# Shaping a minibinder against a Streptomyces Mtc1 family protein

The target is an Mtc1 family protein from Streptomyces. Its site combines a helix rich in acidic residues with a neighbouring strand that runs into the C-terminal tail.

Target sequence: MAWTWRFETADGSETTPAVTPEEFTTQGDAESWIGEYWKELLEGGTERVKLSDDSGTELYAMSLREALDA

The starting minibinder, 84 residues long: SRRYYLYVKADGLLFFFEIAADKNVEVVAFRVDGAEPVVRVSEDFDIELDDELIEKLVSKVPDEKTREEVRELIRKFAEKRRNQ

Modelled complex:
């Protein structure tokens, strides 16, 4: 069981990410991976990401296009 | 160029700080569920989180209450790293 990201276009449809993640052992590792690659994911067509825990339960979603700058 | 990442989860936000080799700091934040405070750094994070850098990071957080929380979280994280 592993922490996973679901990659979506703006309308909630699943999309293939420009950077393919490995499965993550911890929530922190999954979150760190997004921090490293979110710009590439957005440029590649991913506009939302949804985190699921190792039971498959969705914890949260966030929009890469609606990121809060400054 | 080399970049370093610091991640702070506080007050329903996940902050991604990007620190360039010249110490230029950019930040983006995302709204997230859950309030569990967390500080993490990238695997290649080898720069010192001294007071000057900490103030640079937190100055990017506009809300005063959240900024104080982020400062304290980063400061405690930096202290813990020095003791390990």
């Amino acid at each position: 069981m592993a922490w996973t990201w679901r990659f979506e276009t703006a309308d909630g449809s699943e999309t293939t990410p420009a950077v393919t993640p490995e499965e993550f052992t911890t929530q922190g590792d999954a979150e760190s991976w997004i921090g490293e690659y979110w710009k590439e994911l957005l440029e590649g067509g991913t506009e939302r990401v949804k985190l699921s825990d190792d039971s498959g339960t969705e914890l949260y979603a966030m929009s890469l296009r609606e990121a809060l700058d400054a | 160029s080399r970049r370093y990442y610091l991640y702070v989860k506080a007050d329903g936000l996940l902050f991604f700080f990007e620190i360039a080799a010249d110490k230029n700091v950019e930040v983006v934040a995302f709204r997230v569920d859950g309030a569990e405070p967390v500080v993490r750094v990238s695997e290649d994070f080898d720069i010192e989180l001294d007071d000057e850098l900490i103030e640079k990071l937190v100055s990017k957080v506009p809300d005063e209450k959240t900024r104080e929380e982020v400062r304290e979280l980063i400061r405690k994280f930096a202290e813990k790293r020095r003791n390990q």

The binder presents a β-sheet to this site, with Y7, L14, F16 and R40 against the target's helix and F30 beside its strand and tail. Each mutant is made from, and compared with, the best design so far, called the template. However plausible they look, all structures and binding effects here are computed, not measured.

## The sheet face and its adjoining loop

Binding-wise, the L14P+F16I mutant is predicted to be impaired. In the template, both residues rest on target E31, and F16 also covers target I34 and G35. The mutant cannot be placed reliably. Proline may disrupt the second strand, but its effect cannot be separated from the loss of the ring.

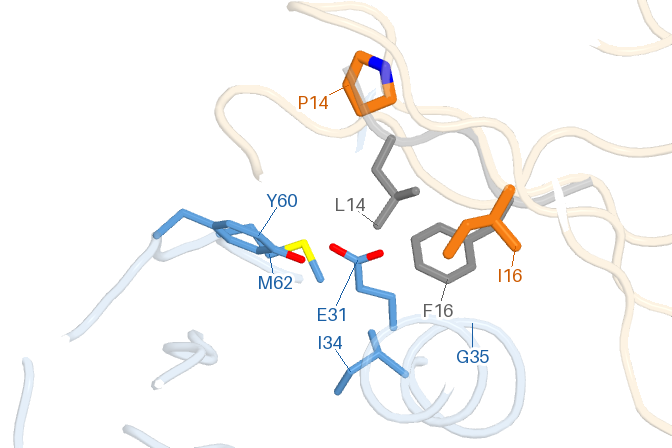
L14P+F16I laid onto the template's pose, with old side chains gray, new ones orange, and target E31, I34, G35, Y60 and M62 blue. The close-ups each come from a single predicted structure, whose polar contacts are dashed; a bond that most other predictions lack is treated as absent in the text.

D33E in the binder is expected to be on par with the template. Aspartate only grazes target L59 and Y60, whereas the longer glutamate forms a salt bridge with target R48 and a backbone hydrogen bond with A61. These contacts bring no evident benefit, and D33 stays.

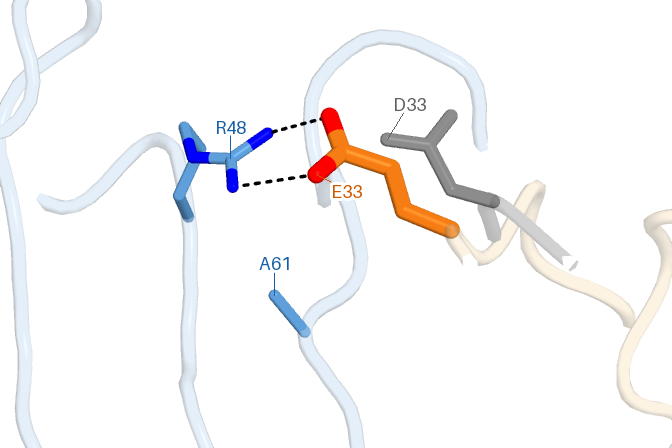
D33E near target R48 and A61, with the old binder laid onto the new pose.

The F30N+V32Y mutant, modelled with the target, seems a weaker binder. Binder F30 ordinarily lies among target W38, M62, S63, L64 and A67, while V32 meets target Y60. No dependable pose emerges. Asparagine probably suits that largely nonpolar patch poorly, though the bulky tyrosine may contribute.

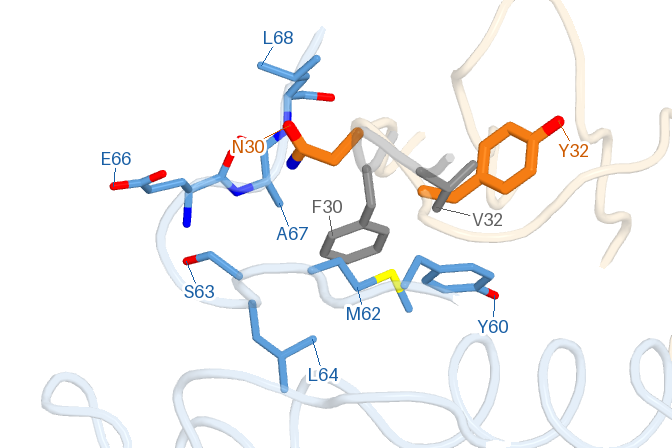
F30N+V32Y laid onto the template's pose, near target Y60, M62, L64 and A67.

Against the template, Y5F+F30G loses on predicted affinity. Binder Y5 only brushes target G35 and E36, so removal of the well-packed F30 ring is the likelier cause, although the mutant's placement is uncertain.

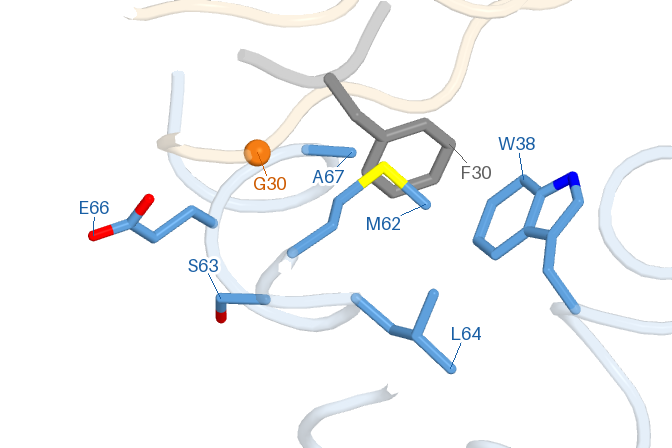
F30G beside target W38, M62, L64 and A67.

Predicted binding is essentially unchanged for D33P+R40L. In the template, binder D33 makes little contact, while R40 lies on target G28 and pairs with D29. Leucine cannot keep that salt bridge, and without a trustworthy pose the tie remains unexplained.

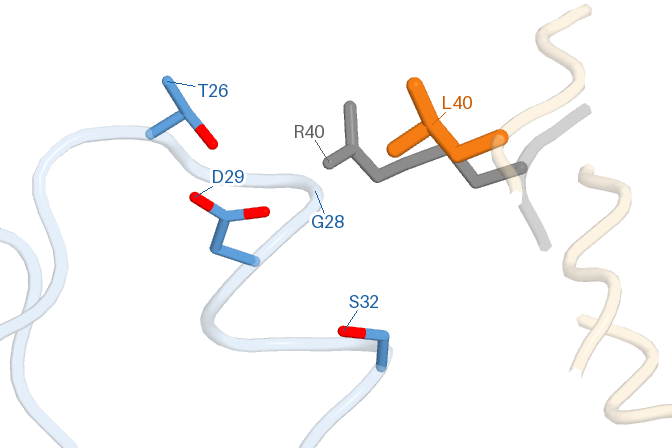
R40L beside target T26, G28, D29 and S32.

D33N is likewise computed to be about level with the template. Its pose is unresolved, but the aspartate's charge appears dispensable here. The starting design remains the template.

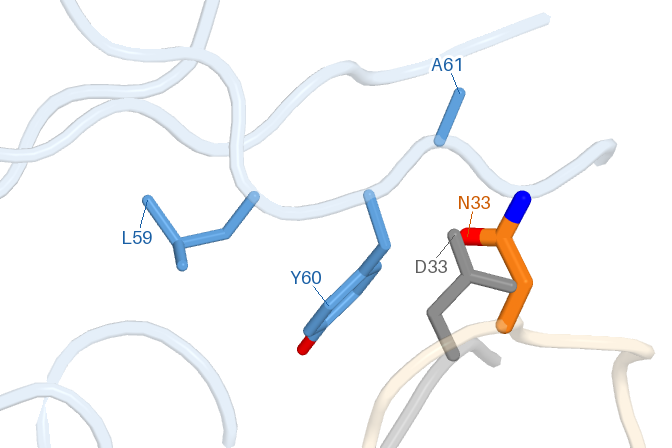
D33N beside target L59, Y60 and A61.

## The two flanks of the site

Modelled in the complex, S42P+P62K appears to be a stronger binder. Neither original residue holds a steady contact. Now binder P42 rests on target D29 and S32, while K62 hydrogen-bonds to the backbone of target L68 and meets A70 through both packing and a backbone hydrogen bond. Proline may stiffen one loop, and its removal frees a backbone NH in the other; either could help.

The pose also shifts, bringing binder L13 onto target A70 and binder L14 onto target Y60, while binder A29 loses its backbone bond to target L68. Both replacements enter the template.

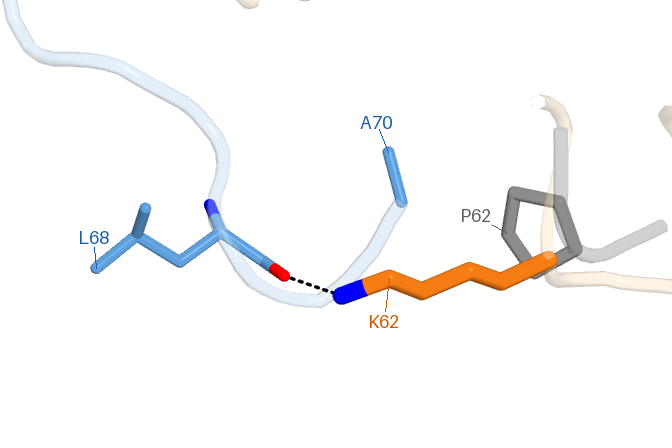
P62K beside target L68 and A70.

Against this new template, F15V+F30K loses heavily on predicted affinity. Binder F15 had covered target A70, and F30 had contacted target W38 and the stretch from M62 to E66. The mutant has no reliable pose, but placing a charge where the F30 ring sat is plausibly costly, as may be shortening F15.

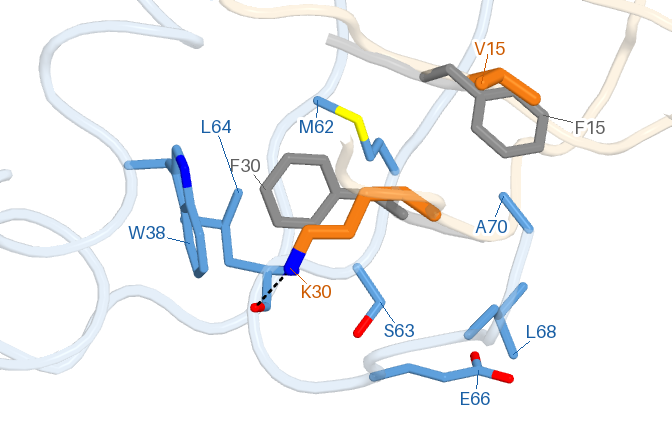
F15V+F30K near target W38, M62, L64 and A70.

In binding terms, R40H+P42T is predicted to be impaired. In the shifted template, binder R40 lies along target Q27 and G28 and forms a salt bridge with E31. Histidine keeps only the G28 contact, and threonine scarcely reaches target D29 and S32. Both replacements thus loosen contact with the start of the helix.

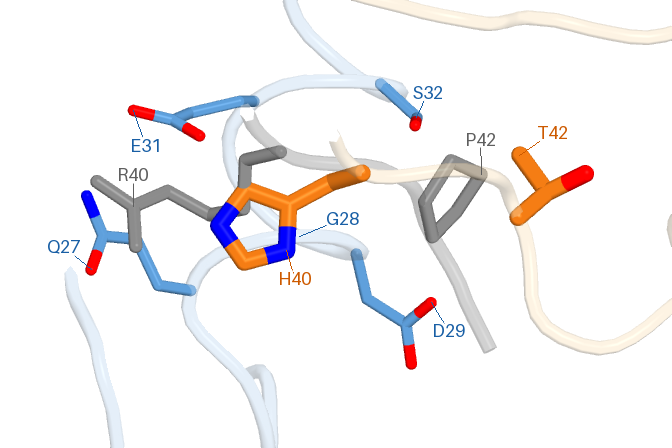
R40H+P42T near target Q27, G28, D29, E31 and S32.

## Along the acidic helix

Y7L is expected to bind far better than the template. Binder Y7, on the first strand, had touched target E31 and S32 and hydrogen-bonded to S32. Leucine keeps only the E31 contact, but binder Y5 now settles onto target S32 and G35 and bonds to the G35 backbone. The smaller side chain may give its neighbour room to reach the helix. Y7L is carried forward.

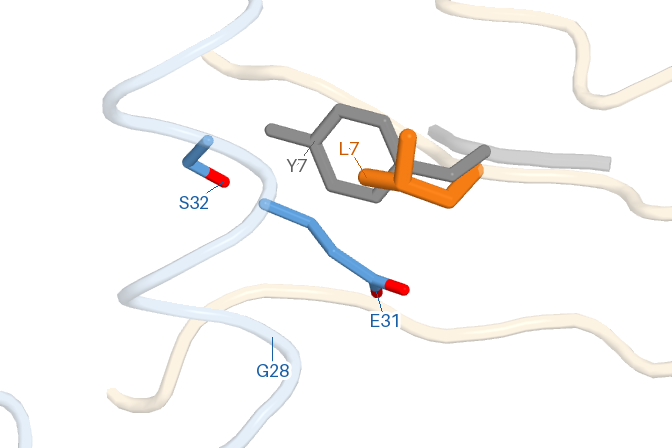
Y7L beside target G28, E31 and S32.

The modelled F16R mutant seems little different as a binder. Phenylalanine spans target E31, I34, G35 and M62, whereas arginine retains only G35, and binder Y5 loses helix contacts. A new salt bridge from binder K9 to target E31 may help compensate. The template keeps F16.

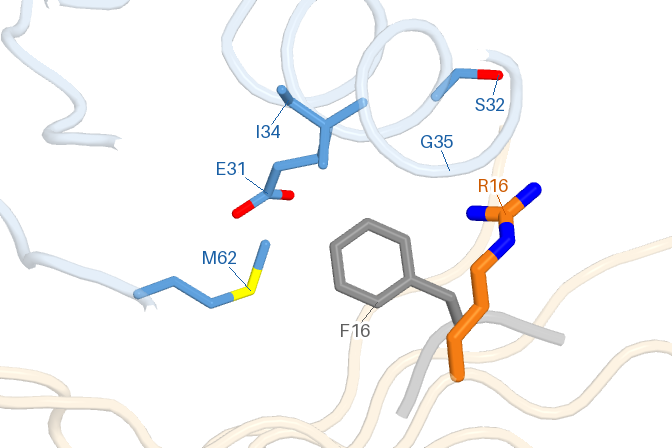
F16R near target E31, I34, G35 and M62.

Against the template, L14A+E43K wins on predicted affinity by a wide margin. Binder E43 had sat against target T26 and D29, putting like charges together. Lysine preserves the backbone hydrogen bond to D29, adds a salt bridge to it, and hydrogen-bonds to target T25. Meanwhile, alanine gives up the contact of binder L14 with target Y60 and only skims M62. Charge reversal is the appealing explanation, but neither replacement is tested alone. Both join the template.

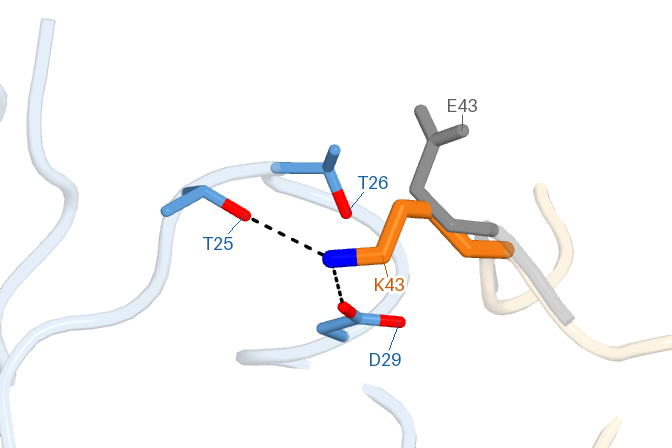
E43K beside target T25, T26 and D29.

## The binder's third and fourth strands

Binding is predicted to be severely impaired by A29L. Binder A29 makes a backbone hydrogen bond with target A67. Leucine bonds to target L68 instead and presses against L68 and A70, while binder V28 loses target E66 and binder F30 loses target S63 and R65. The added bulk seems to pull the tail into a less favourable alignment.

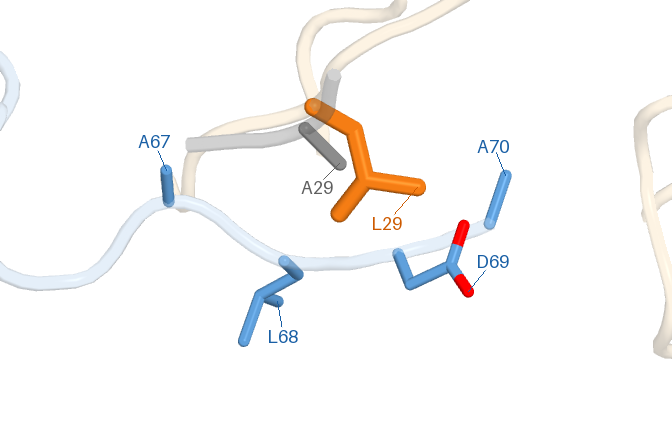
A29L beside target A67, L68, D69 and A70.

R40L on its own is expected to give a far poorer binder than the template. Leucine touches target Q27 and E31 but cannot form the salt bridge to E31, and the template's pairing of binder D33 with target R48 also disappears. The same replacement was tolerated earlier alongside D33P, when arginine paired with target D29, so its importance may depend on the shifted pose.

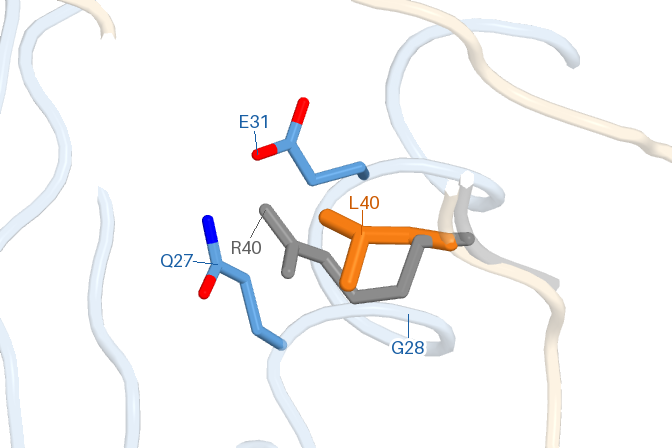
R40L beside target Q27, G28 and E31.

The F30G+V32M mutant looks a much weaker binder when modelled, and has no convincing placement. Glycine removes the ring that spans target W38 and the tail, while methionine lengthens a side chain already touching target M62. Loss of the ring probably dominates, given the other F30 mutants.

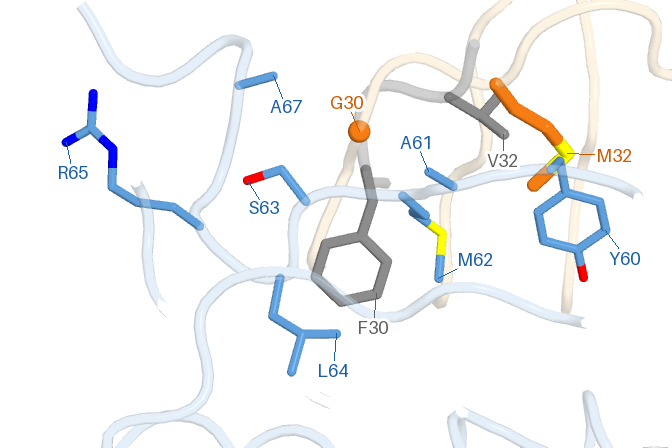
F30G+V32M near target Y60, M62, S63, L64 and R65.

Against the template, R40A loses badly on computed affinity. Alanine hardly reaches target G28 and E31, giving up both the packing and the salt bridge. Since leucine retains some packing and also fares badly, arginine's charge and reach appear to matter in this pose.

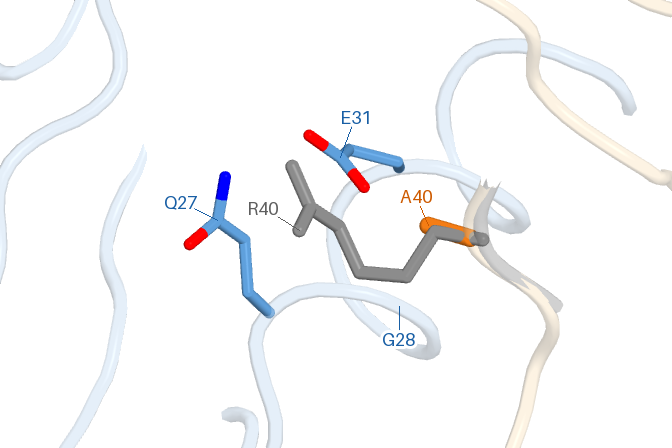
R40A beside target Q27, G28 and E31.

Binding-wise, F16K+A29I is predicted to be greatly impaired. Lysine still contacts target I34 and M62 and bonds to the E31 backbone. Isoleucine keeps the backbone bond to target A67 and adds packing on A67 and A70, but binder F15 loses target A70, and binder Y5 loses target G35 and E36. With F16R tolerated and A29L costly, crowding at binder position 29 is the likelier cause.

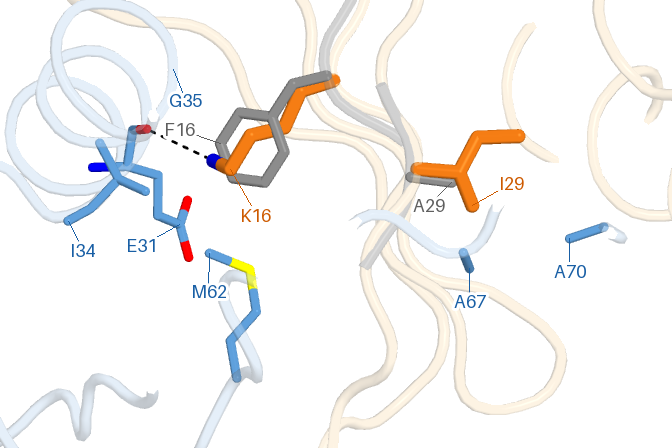
F16K+A29I near target E31, I34, M62, A67 and A70.

F30D+R31T is expected to bind far more poorly than the template. Binder R31 had rested on target A67 and paired its backbone with target S63. The new contacts cannot be read with confidence, but aspartate would put a negative charge in the ring's nonpolar seat, near target E66. Threonine may add to the cost.

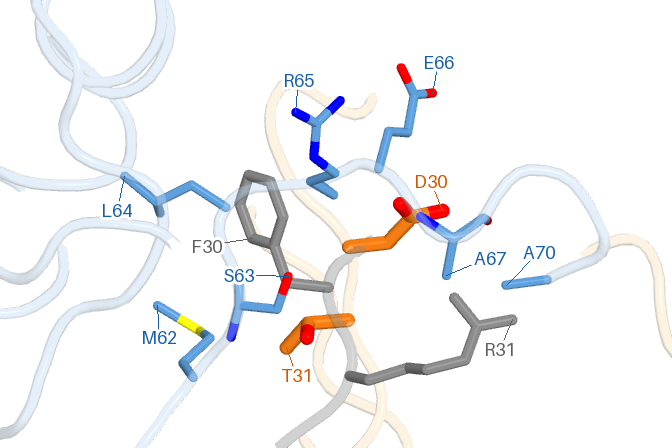
F30D+R31T laid onto the template's pose, near target M62, S63, L64, E66 and A67.

## The whole interface

The best design carries Y7L+L14A+S42P+E43K+P62K. It has a confidently modelled interface and is predicted to bind far better than the start.

Its sequence: SRRYYLLVKADGLAFFFEIAADKNVEVVAFRVDGAEPVVRVPKDFDIELDDELIEKLVSKVKDEKTREEVRELIRKFAEKRRNQ

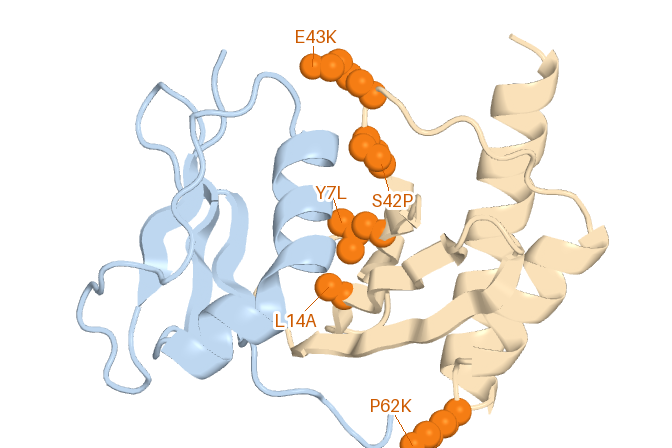
The final complex, with the target pale blue, the binder pale orange, and side chains that differ from the start as orange spheres.

Along the target's strand and tail, the predictions favour phenylalanine at binder position 30, against target W38, M62 and L64. Every mutant lacking it fares worse, although each carries a second replacement. Beside it, they favour a small alanine at 29, with the backbones of binder residues 29 and 31 bonded to target A67 and S63.

Along the acidic helix, they favour positive charge, with binder R40 reaching target E31 and binder K43 reaching target D29, together with leucine over tyrosine at binder position 7. Binder P42 and K62 on the flanks are supported only as a pair, as are A14 and K43. Binder position 33 appears tolerant in the starting design, and 16 accepts arginine without gain. The predictions argue against bulk at 29, glycine or polar residues at 30, shorter uncharged residues at 40 in the final pose and, more tentatively, proline within the second strand.